A glutamate on a surface loop, with other acidic residues close on either side, marks the site studied here. It belongs to a DUF1893 domain-containing protein from Candidatus Bathyarchaeota archaeon, and the binder is a nanobody. All structures and outcomes below come from computational prediction, and real binding may differ.

Target sequence: MPRSYTWLMKVLEDEELELVIAKDNNIIYRGRGEGIRPLIDAIDTIGLNDLRGAILADRVVGLAASYLVTYAGFSEVHGLIVSRSAASFLESRGITLYWMEMVDAILDRSRSSLCPFEKLALKARSPREFYLTLRKQSIR

Starting nanobody: QVQLQESGGGLVQAGGSLRLSCVASGRTDILDKMVWFRQAPGKERKFVAAIRGGSTNYAESVKGRFTISRDNAKNTVHLQMNSLKPEDTAVYYCHSRQIYSYYSYWGKGTQVTVSS

Here is the predicted structure of the unmutated complex.
């Protein structure tokens, strides 16, 4: 069902969230903020054991988000805006993806180049390396 | 690149009305829908109302009392707040996301205080 709404995407839109996570038909996390931070916060708050197999609904899924999705072990992702590189990567990892709109790239604030997190993701060799890099850069 | 500025807050007695405004300036063509949030002391920001084109959406707690509208000629969004309750006391923020990106813009907020 690509491009169709799910009940989780409805929660995302109705509550104006950046992301929402469900497991066993229960919402386990509601994320606010911008950038890639809400997904990092979800991983840090919930933990990998509890995220494994969960379903994510997210407003913007670029390559950076797809690496965190893979690292956390999500089984299914629903995105409002999904980049082609994210879609290709998630498919290669066997993660089910639904999307409302597909875009070529996730851009920076000036719309003149890639978002910095997307640039960082392009340099990473694996989802785990990407996550560790983000955590290192968040430390003073 | 974009600035959002709220105005129209103040002190009002319960049952009263206020009209908030949010003026957008700069590259407003890159903005998606316009959204009002509010934040009570010690609480998280909560959704109030949103408008995109002719479509509106409201939090259940304000439905029937608040009306969001847009004046595209002035790049201004209004929030008409009627039948105000002490529970509506908060800083009200104007918000919009940049299309096709992770980025968003927030105003500095305007205080609304509803006394009983």
């Amino acid at each position: 069902m690509p491009r169709s709404y799910t009940w989780l995407m409805k929660v995302l839109e109705d509550e104006e969230l950046e992301l929402v996570i469900a497991k066993d038909n229960n919402i386990i996390y509601r994320g606010r903020g911008e950038g890639i931070r809400p997904l990092i916060d979800a991983i840090d708050t919930i933990g990998l054991n509890d995220l494994r197999g969960a379903i994510l609904a997210d407003r913007v899924v670029g390559l950076a988000a797809s690496y965190l999705v893979t690292y956390a072990g999500f089984s299914e992702v629903h995105g409002l805006i999904v980049s082609r590189s994210a879609a290709s990567f998630l498919e290669s990892r066997g993660i089910t993806l639904y999307w409302m709109e597909m875009v070529d790239a996730i851009l920076d604030r000036s719309r003149s180049s890639l978002c910095p997190f997307e640039k960082l993701a392009l340099k990473a060799r694996s989802p785990r390396e990407f996550y560790l890099t983000l955590r290192k850069q968040s430390i003073r | 690149q974009v600035q959002l500025q709220e105005s129209g807050g103040g002190l009002v007695q319960a049952g009263g009305s206020l009209r908030l405004s949010c003026v957008a300036s700069g590259r407003t063509d890159i903005l998606d829908k316009m959204v009002w949030f509010r934040q009570a002391p010690g609480k998280e920001r909560k959704f109030v109302a949103a408008i995109r084109g002719g479509s509106t959406n409201y939090a259940e707690s304000v439905k029937g009392r608040f009306t969001i509208s847009r004046d595209n000629a002035k790049n201004t969004v209004h929030l008409q707040m009627n039948s105000l309750k002490p529970e509506d006391t908060a800083v009200y923020y104007c918000h919009s996301r940049q299309i096709y990106s992770y980025y968003s813009y927030w105003g500095k907020g305007t205080q609304v205080t509803v006394s009983s």

Residues are numbered sequentially along each chain, without an antibody numbering scheme. That glutamate is the target's E16, initially surrounded by the nanobody's K33, V35, F47 and R97. Every mutation is made in the nanobody, and each mutant is compared with the parent sequence, the best design up to that point.

What does Y102F do in CDR3?

Result: Computed binding goes down sharply. Y102 lies against the target's G35, V60, I106 and C115 and hydrogen bonds to the backbone of G62. Phenylalanine lacks only the hydroxyl, yet no reliable complex is predicted, suggesting that this pocket needs a polar tip.

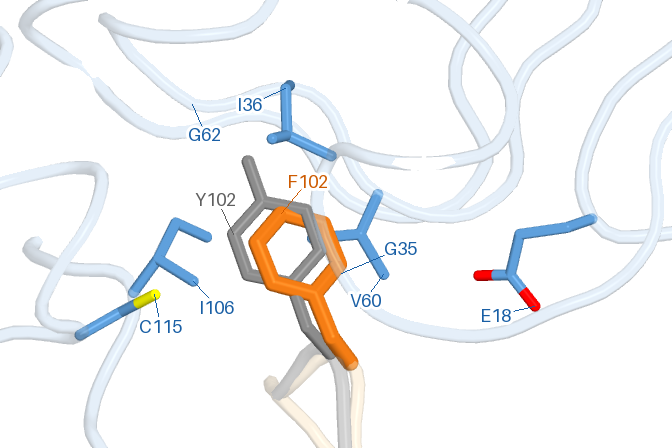
Y102F near target G35, V60, G62 and I106, with the old side chain gray, the new one orange and target residues blue. Dashes in these pictures mark polar contacts in a single prediction; the description keeps to bonds found in a majority of the models.

How does the neighboring Y103K fare?

Result: The mutant is expected to be a weaker binder. Y103 rests on the target's D108 and R109, whereas the lysine version has no dependable placement. A flexible, charged chain is probably a poor substitute for a broad ring.

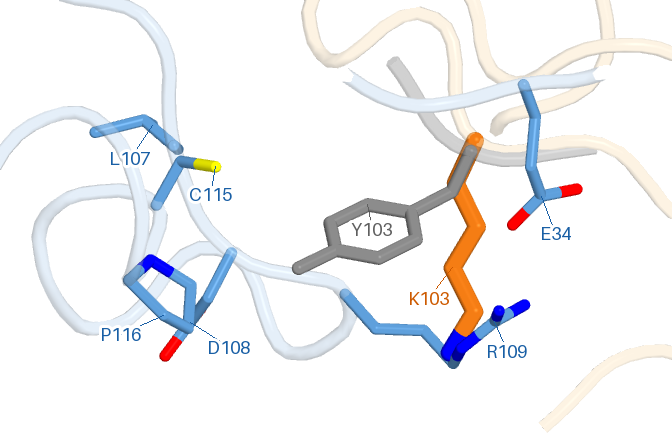
Y103K laid onto the parent's pose, near target D108 and R109.

What follows from V35E/R97V/Y103E, spanning CDR1 and CDR3?

Result: The combination is computed to be highly unfavorable, and the predicted pose becomes uncertain. V35E puts an acid where valine touched the target's E16, R97V removes salt bridges to E16 and E18, and Y103E replaces the ring beside D108. Each could hurt on this acidic surface, but their effects cannot be separated.

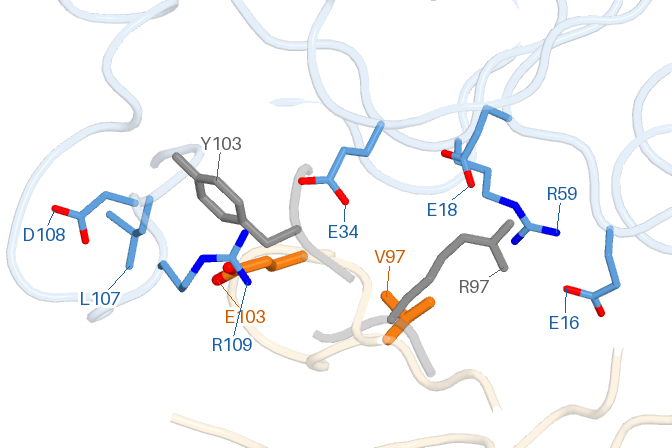
R97V and Y103E laid onto the parent's pose, near target E16, E18, D108 and R109.

What about Y103D alone?

Result: It is expected to reduce affinity greatly, with no convincing pose. Aspartate gives up the ring's packing on target D108 and R109, and may also be repelled by D108.

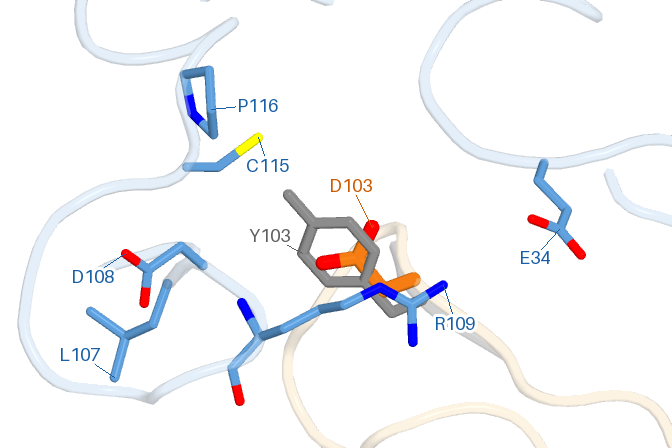
Y103D beside target E34, D108 and R109.

And the uncharged Y103A?

Result: Computed binding goes down, and the complex is again poorly defined. Alanine adds no charge, so losing the tyrosine side chain from target D108 and R109 appears costly in itself.

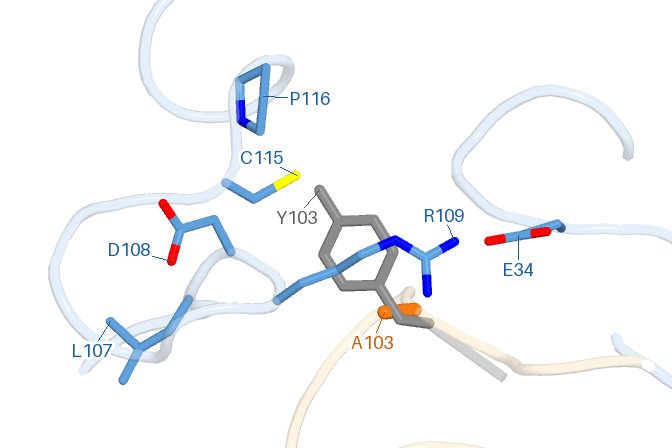
Y103A near target D108, R109 and C115.

How does I99R in CDR3 compare?

Result: This mutant is expected to be a stronger binder. Both isoleucine and arginine only graze the target's R111, so the contacts do not explain the gain. I99R joins the parent sequence.

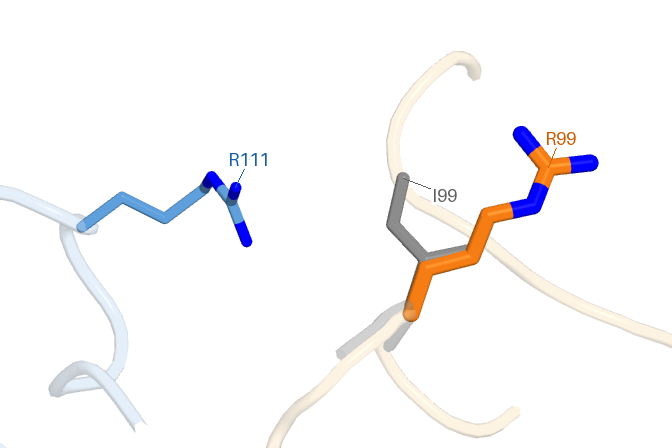
I99R beside target R111.

What is the effect of S101Y in CDR3?

Result: The mutation is computed to be very unfavorable. S101 makes only glancing contact with target V60, I106 and L107, and tyrosine leaves the binder without a credible pose. There may be too little room for a ring.

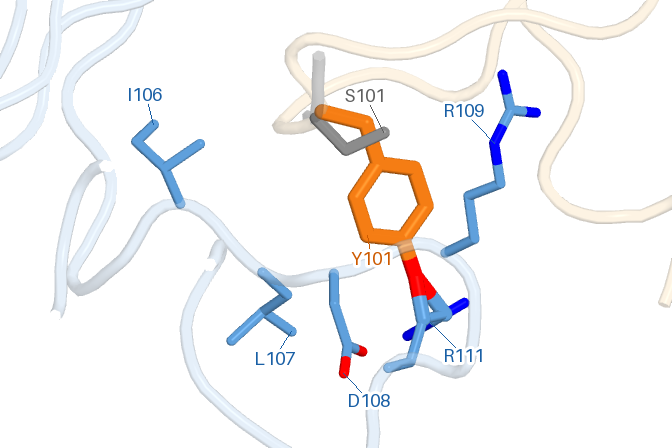
S101Y near target I106, L107 and R109.

What happens with N57R/Y102R/S104G, in CDR2 and CDR3?

Result: Together they are expected to enhance affinity greatly. N57 hydrogen bonded to the backbone of target D14; R57 keeps that bond, reaches the backbone of E13 and forms a salt bridge with E16. R102 trades tyrosine's bond to target G62 for a salt bridge with D58 and hydrogen bonds to the backbone of G35 and V60, while packing on G35, I36 and V60. Arginine's long stem and charged tip seem suited to a pocket that is partly greasy and partly polar.

S104 hydrogen bonded to target E34, and G104 uses its backbone to bond with both E34 and R109. Nearby, the binder's Y103 leaves target D108 for a new seat, and framework E44 pairs with target R32. No single mutation can be credited, and all three enter the parent sequence alongside I99R.

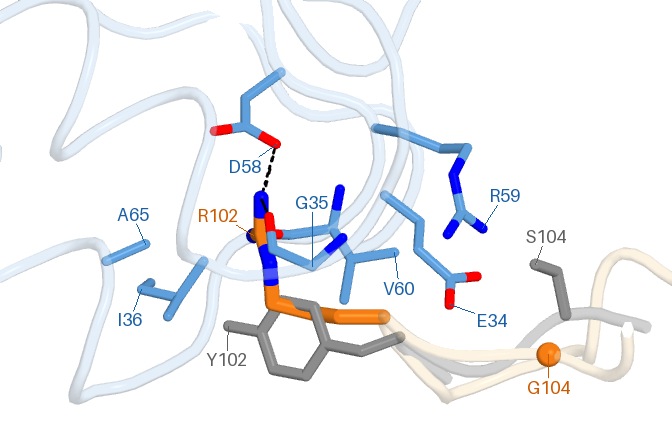
Y102R and S104G among target E34, G35, D58, R59 and V60.

How does R99P/Y103K/G104D affect CDR3?

Result: Computed binding falls steeply, and no trustworthy pose remains. In the current parent sequence, R99 forms a salt bridge with target E101, and Y103 packs on E34, G35, C115, F117 and R140. The mutant replaces both, restricts the loop with proline and puts an acid where G104 meets target E34. Any of these could contribute.

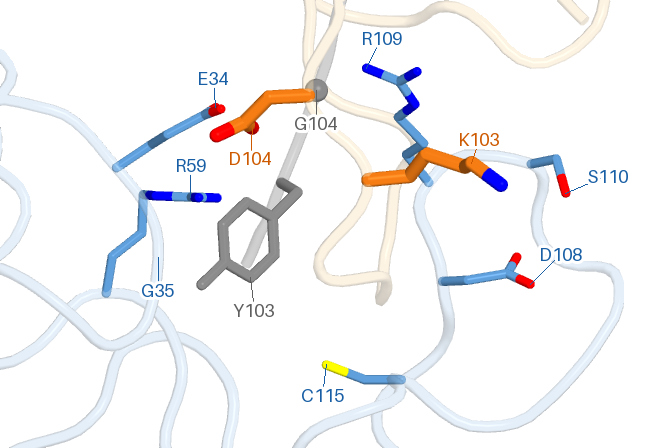
Y103K and G104D laid onto the parent's pose, near target E34, G35, R109 and C115.

What does Q98E in CDR3 do?

Result: A much weaker binder is expected. Q98 packs on target R109 and hydrogen bonds to its backbone, whereas E98 instead makes a backbone hydrogen bond to R59. The binder's E44 also loses target R32. Glutamate lacks the amide's hydrogen bond donor, which may matter more than having an opposite charge near R109.

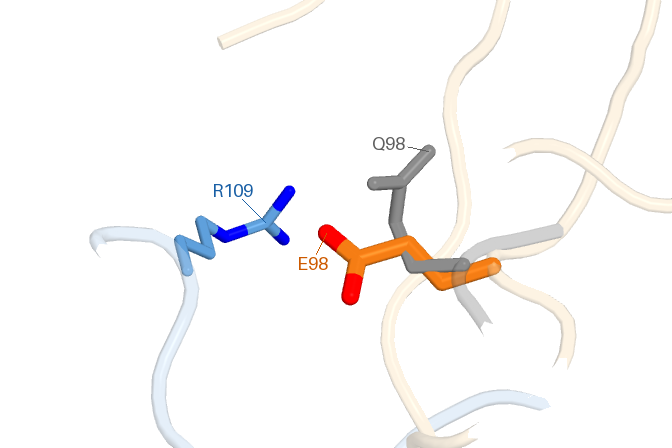
Q98E beside target R109.

What comes of Y100D in CDR3?

Result: Affinity is expected to be greatly reduced, and the binder cannot be placed with confidence. Y100 covers target I81, V103 and L107, hydrogen bonds to E101 and pairs its backbone with that of L107. Aspartate probably fails to cover this hydrophobic patch while bringing like charge toward E101.

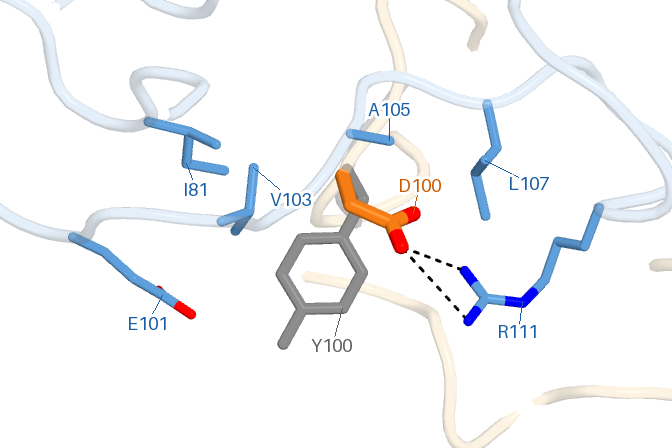
Y100D near target I81, E101, V103 and L107.

How does R99S compare?

Result: Computed binding is essentially unchanged. Serine loses the salt bridge to target E101 and just brushes I81, while the binder's Y100 gains contacts with R109 and R111 and Q98 loses its hold on R109. The salt bridge seems dispensable, or its loss is offset. The parent sequence keeps R99.

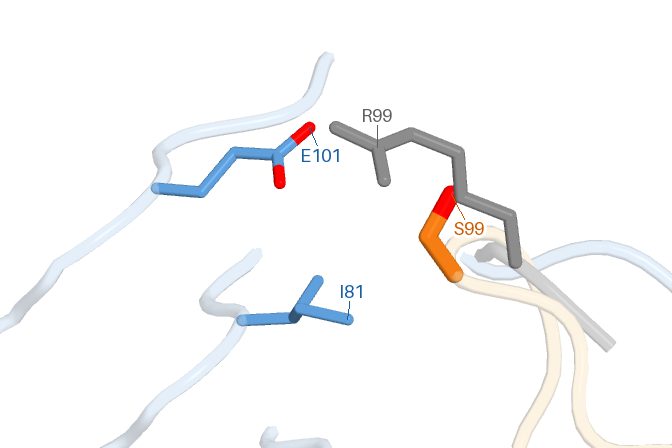
R99S near target I81 and E101.

What is the effect of G104L?

Result: It is computed to be unfavorable. Leucine packs on target E18, G33 and E34, but glycine's backbone bonds to E34 and R109 disappear, as does the pairing of binder E44 with target R32. A side chain here may push the loop out of its close fit.

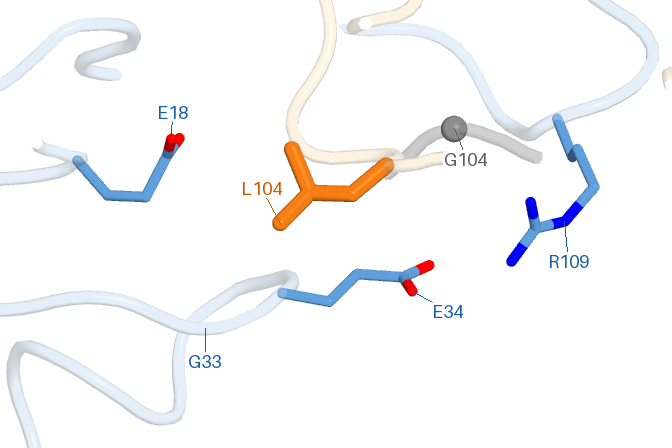
G104L among target E18, G33, E34 and R109.

How does I30G/K33R/R102F fare, across CDR1 and CDR3?

Result: The mutant is expected to be a far weaker binder, with no well-defined complex. I30 packed on target S110 and R111, K33 paired with E16, and R102 paired with D58. Phenylalanine can make neither that last salt bridge nor side-chain hydrogen bonds. This echoes Y102F, although the CDR1 mutations may share the blame.

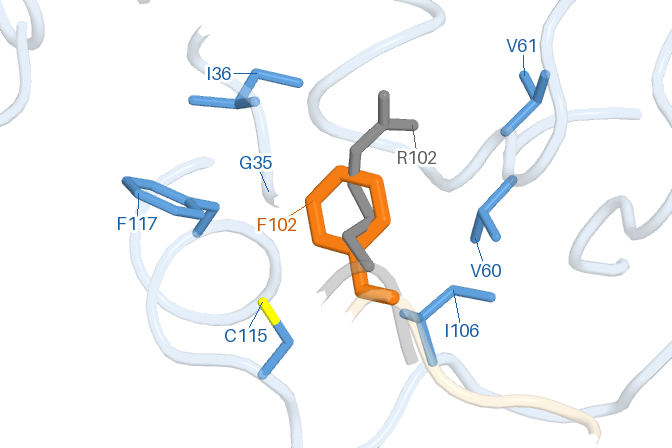
R102F near target G35, I36, V60 and I106.

What does Y105E do at the end of CDR3?

Result: Computed binding goes down a long way. Tyrosine packs on target R109, and glutamate forms a salt bridge with it instead. The binder's Q98 also stops packing on R109, and Y103 loses target C115. An exposed ion pair is apparently worth less here than a ring lying against the arginine.

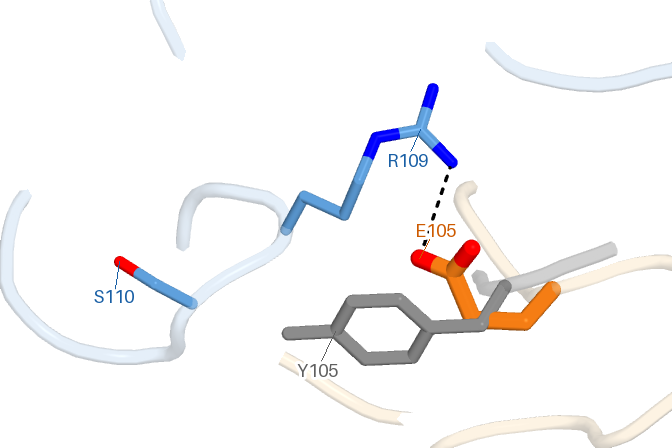
Y105E beside target R109 and S110.

What about G104K?

Result: It is expected to reduce affinity severely. Lysine forms salt bridges with target E18 and E34 and hydrogen bonds to the backbone of G33. As with leucine, however, glycine's backbone bonds and the pairing of binder E44 with target R32 are lost. Close backbone approach seems to count for more than complementary charge.

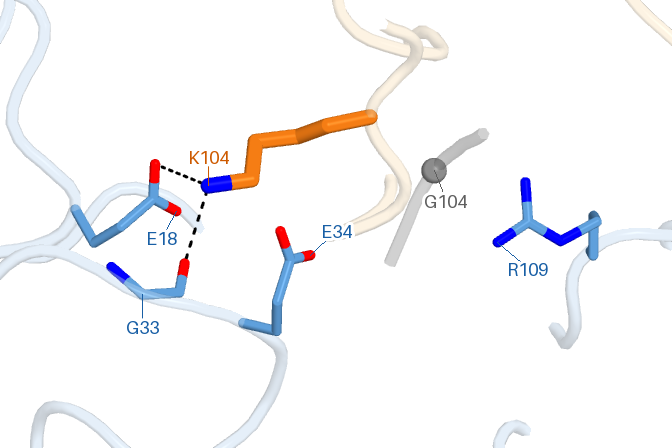
G104K among target E18, G33, E34 and R109.

How does Y103W compare?

Result: The mutation is computed to be strongly unfavorable. Tryptophan still packs on target E34, G35, C115 and F117 and adds R109, but loses R140 and tyrosine's hydrogen bond to the backbone of I36. The binder's R102 also loses its backbone bond to target R59. The seat appears to suit tyrosine's particular size and hydroxyl.

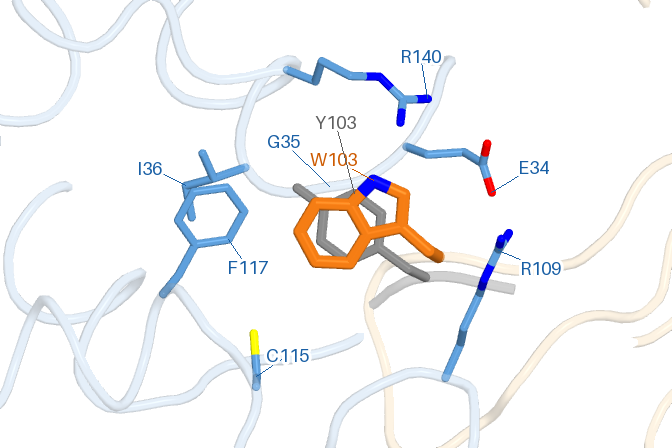
Y103W among target G35, I36, C115, F117 and R140.

What follows from R97Y/R102K/Y103S in CDR3?

Result: A weaker binder is expected. Y97 still packs on target R59 but lacks arginine's salt bridges to E16 and E18. S103 touches R109 and leaves the tyrosine's seat. K102 retains the salt bridge with target D58 and the bond to the backbone of V60, though it loses I36. Lysine may thus partly stand in for arginine, but the cost of each mutation is unresolved.

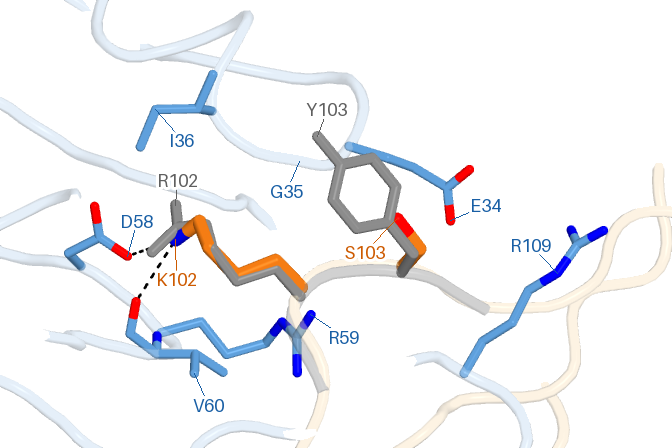
R102K and Y103S near target G35, D58, V60 and R109.

The best design overall carries N57R/I99R/Y102R/S104G. It has a confidently predicted interface and is expected to be a much stronger binder than the starting nanobody.

Final nanobody: QVQLQESGGGLVQAGGSLRLSCVASGRTDILDKMVWFRQAPGKERKFVAAIRGGSTRYAESVKGRFTISRDNAKNTVHLQMNSLKPEDTAVYYCHSRQRYSRYGYWGKGTQVTVSS

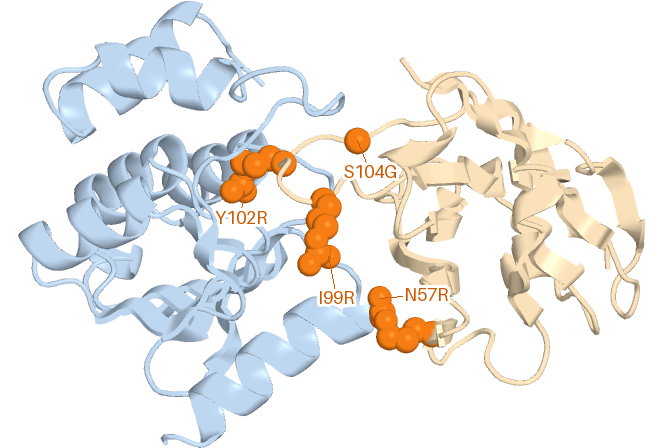
The final complex, with the target pale blue, the binder pale orange and the side chains that differ from the start as orange spheres.

The predictions favor a binder whose CDR3 carries much of the interface. At position 102 they favor a long side chain with a polar tip, with arginine reaching target D58 in the best design. They favor tyrosine at 100 over the patch formed by target I81, V103 and L107, at 103 against C115 and F117, and at 105 against R109. Glutamine suits 98, a small residue suits 101, and glycine at 104 allows backbone bonds to target E34 and R109. Position 99 accepts arginine or serine. The binder's K33, R57 and R97 supply positive charge around target E16, though none is tested alone.

The predictions disfavor acids at binder positions 98, 100, 103 and 105, bulk at 101 or 104, phenylalanine at 102 and tryptophan at 103. On this target, a new salt bridge is not expected to help if it costs ring packing or backbone hydrogen bonds.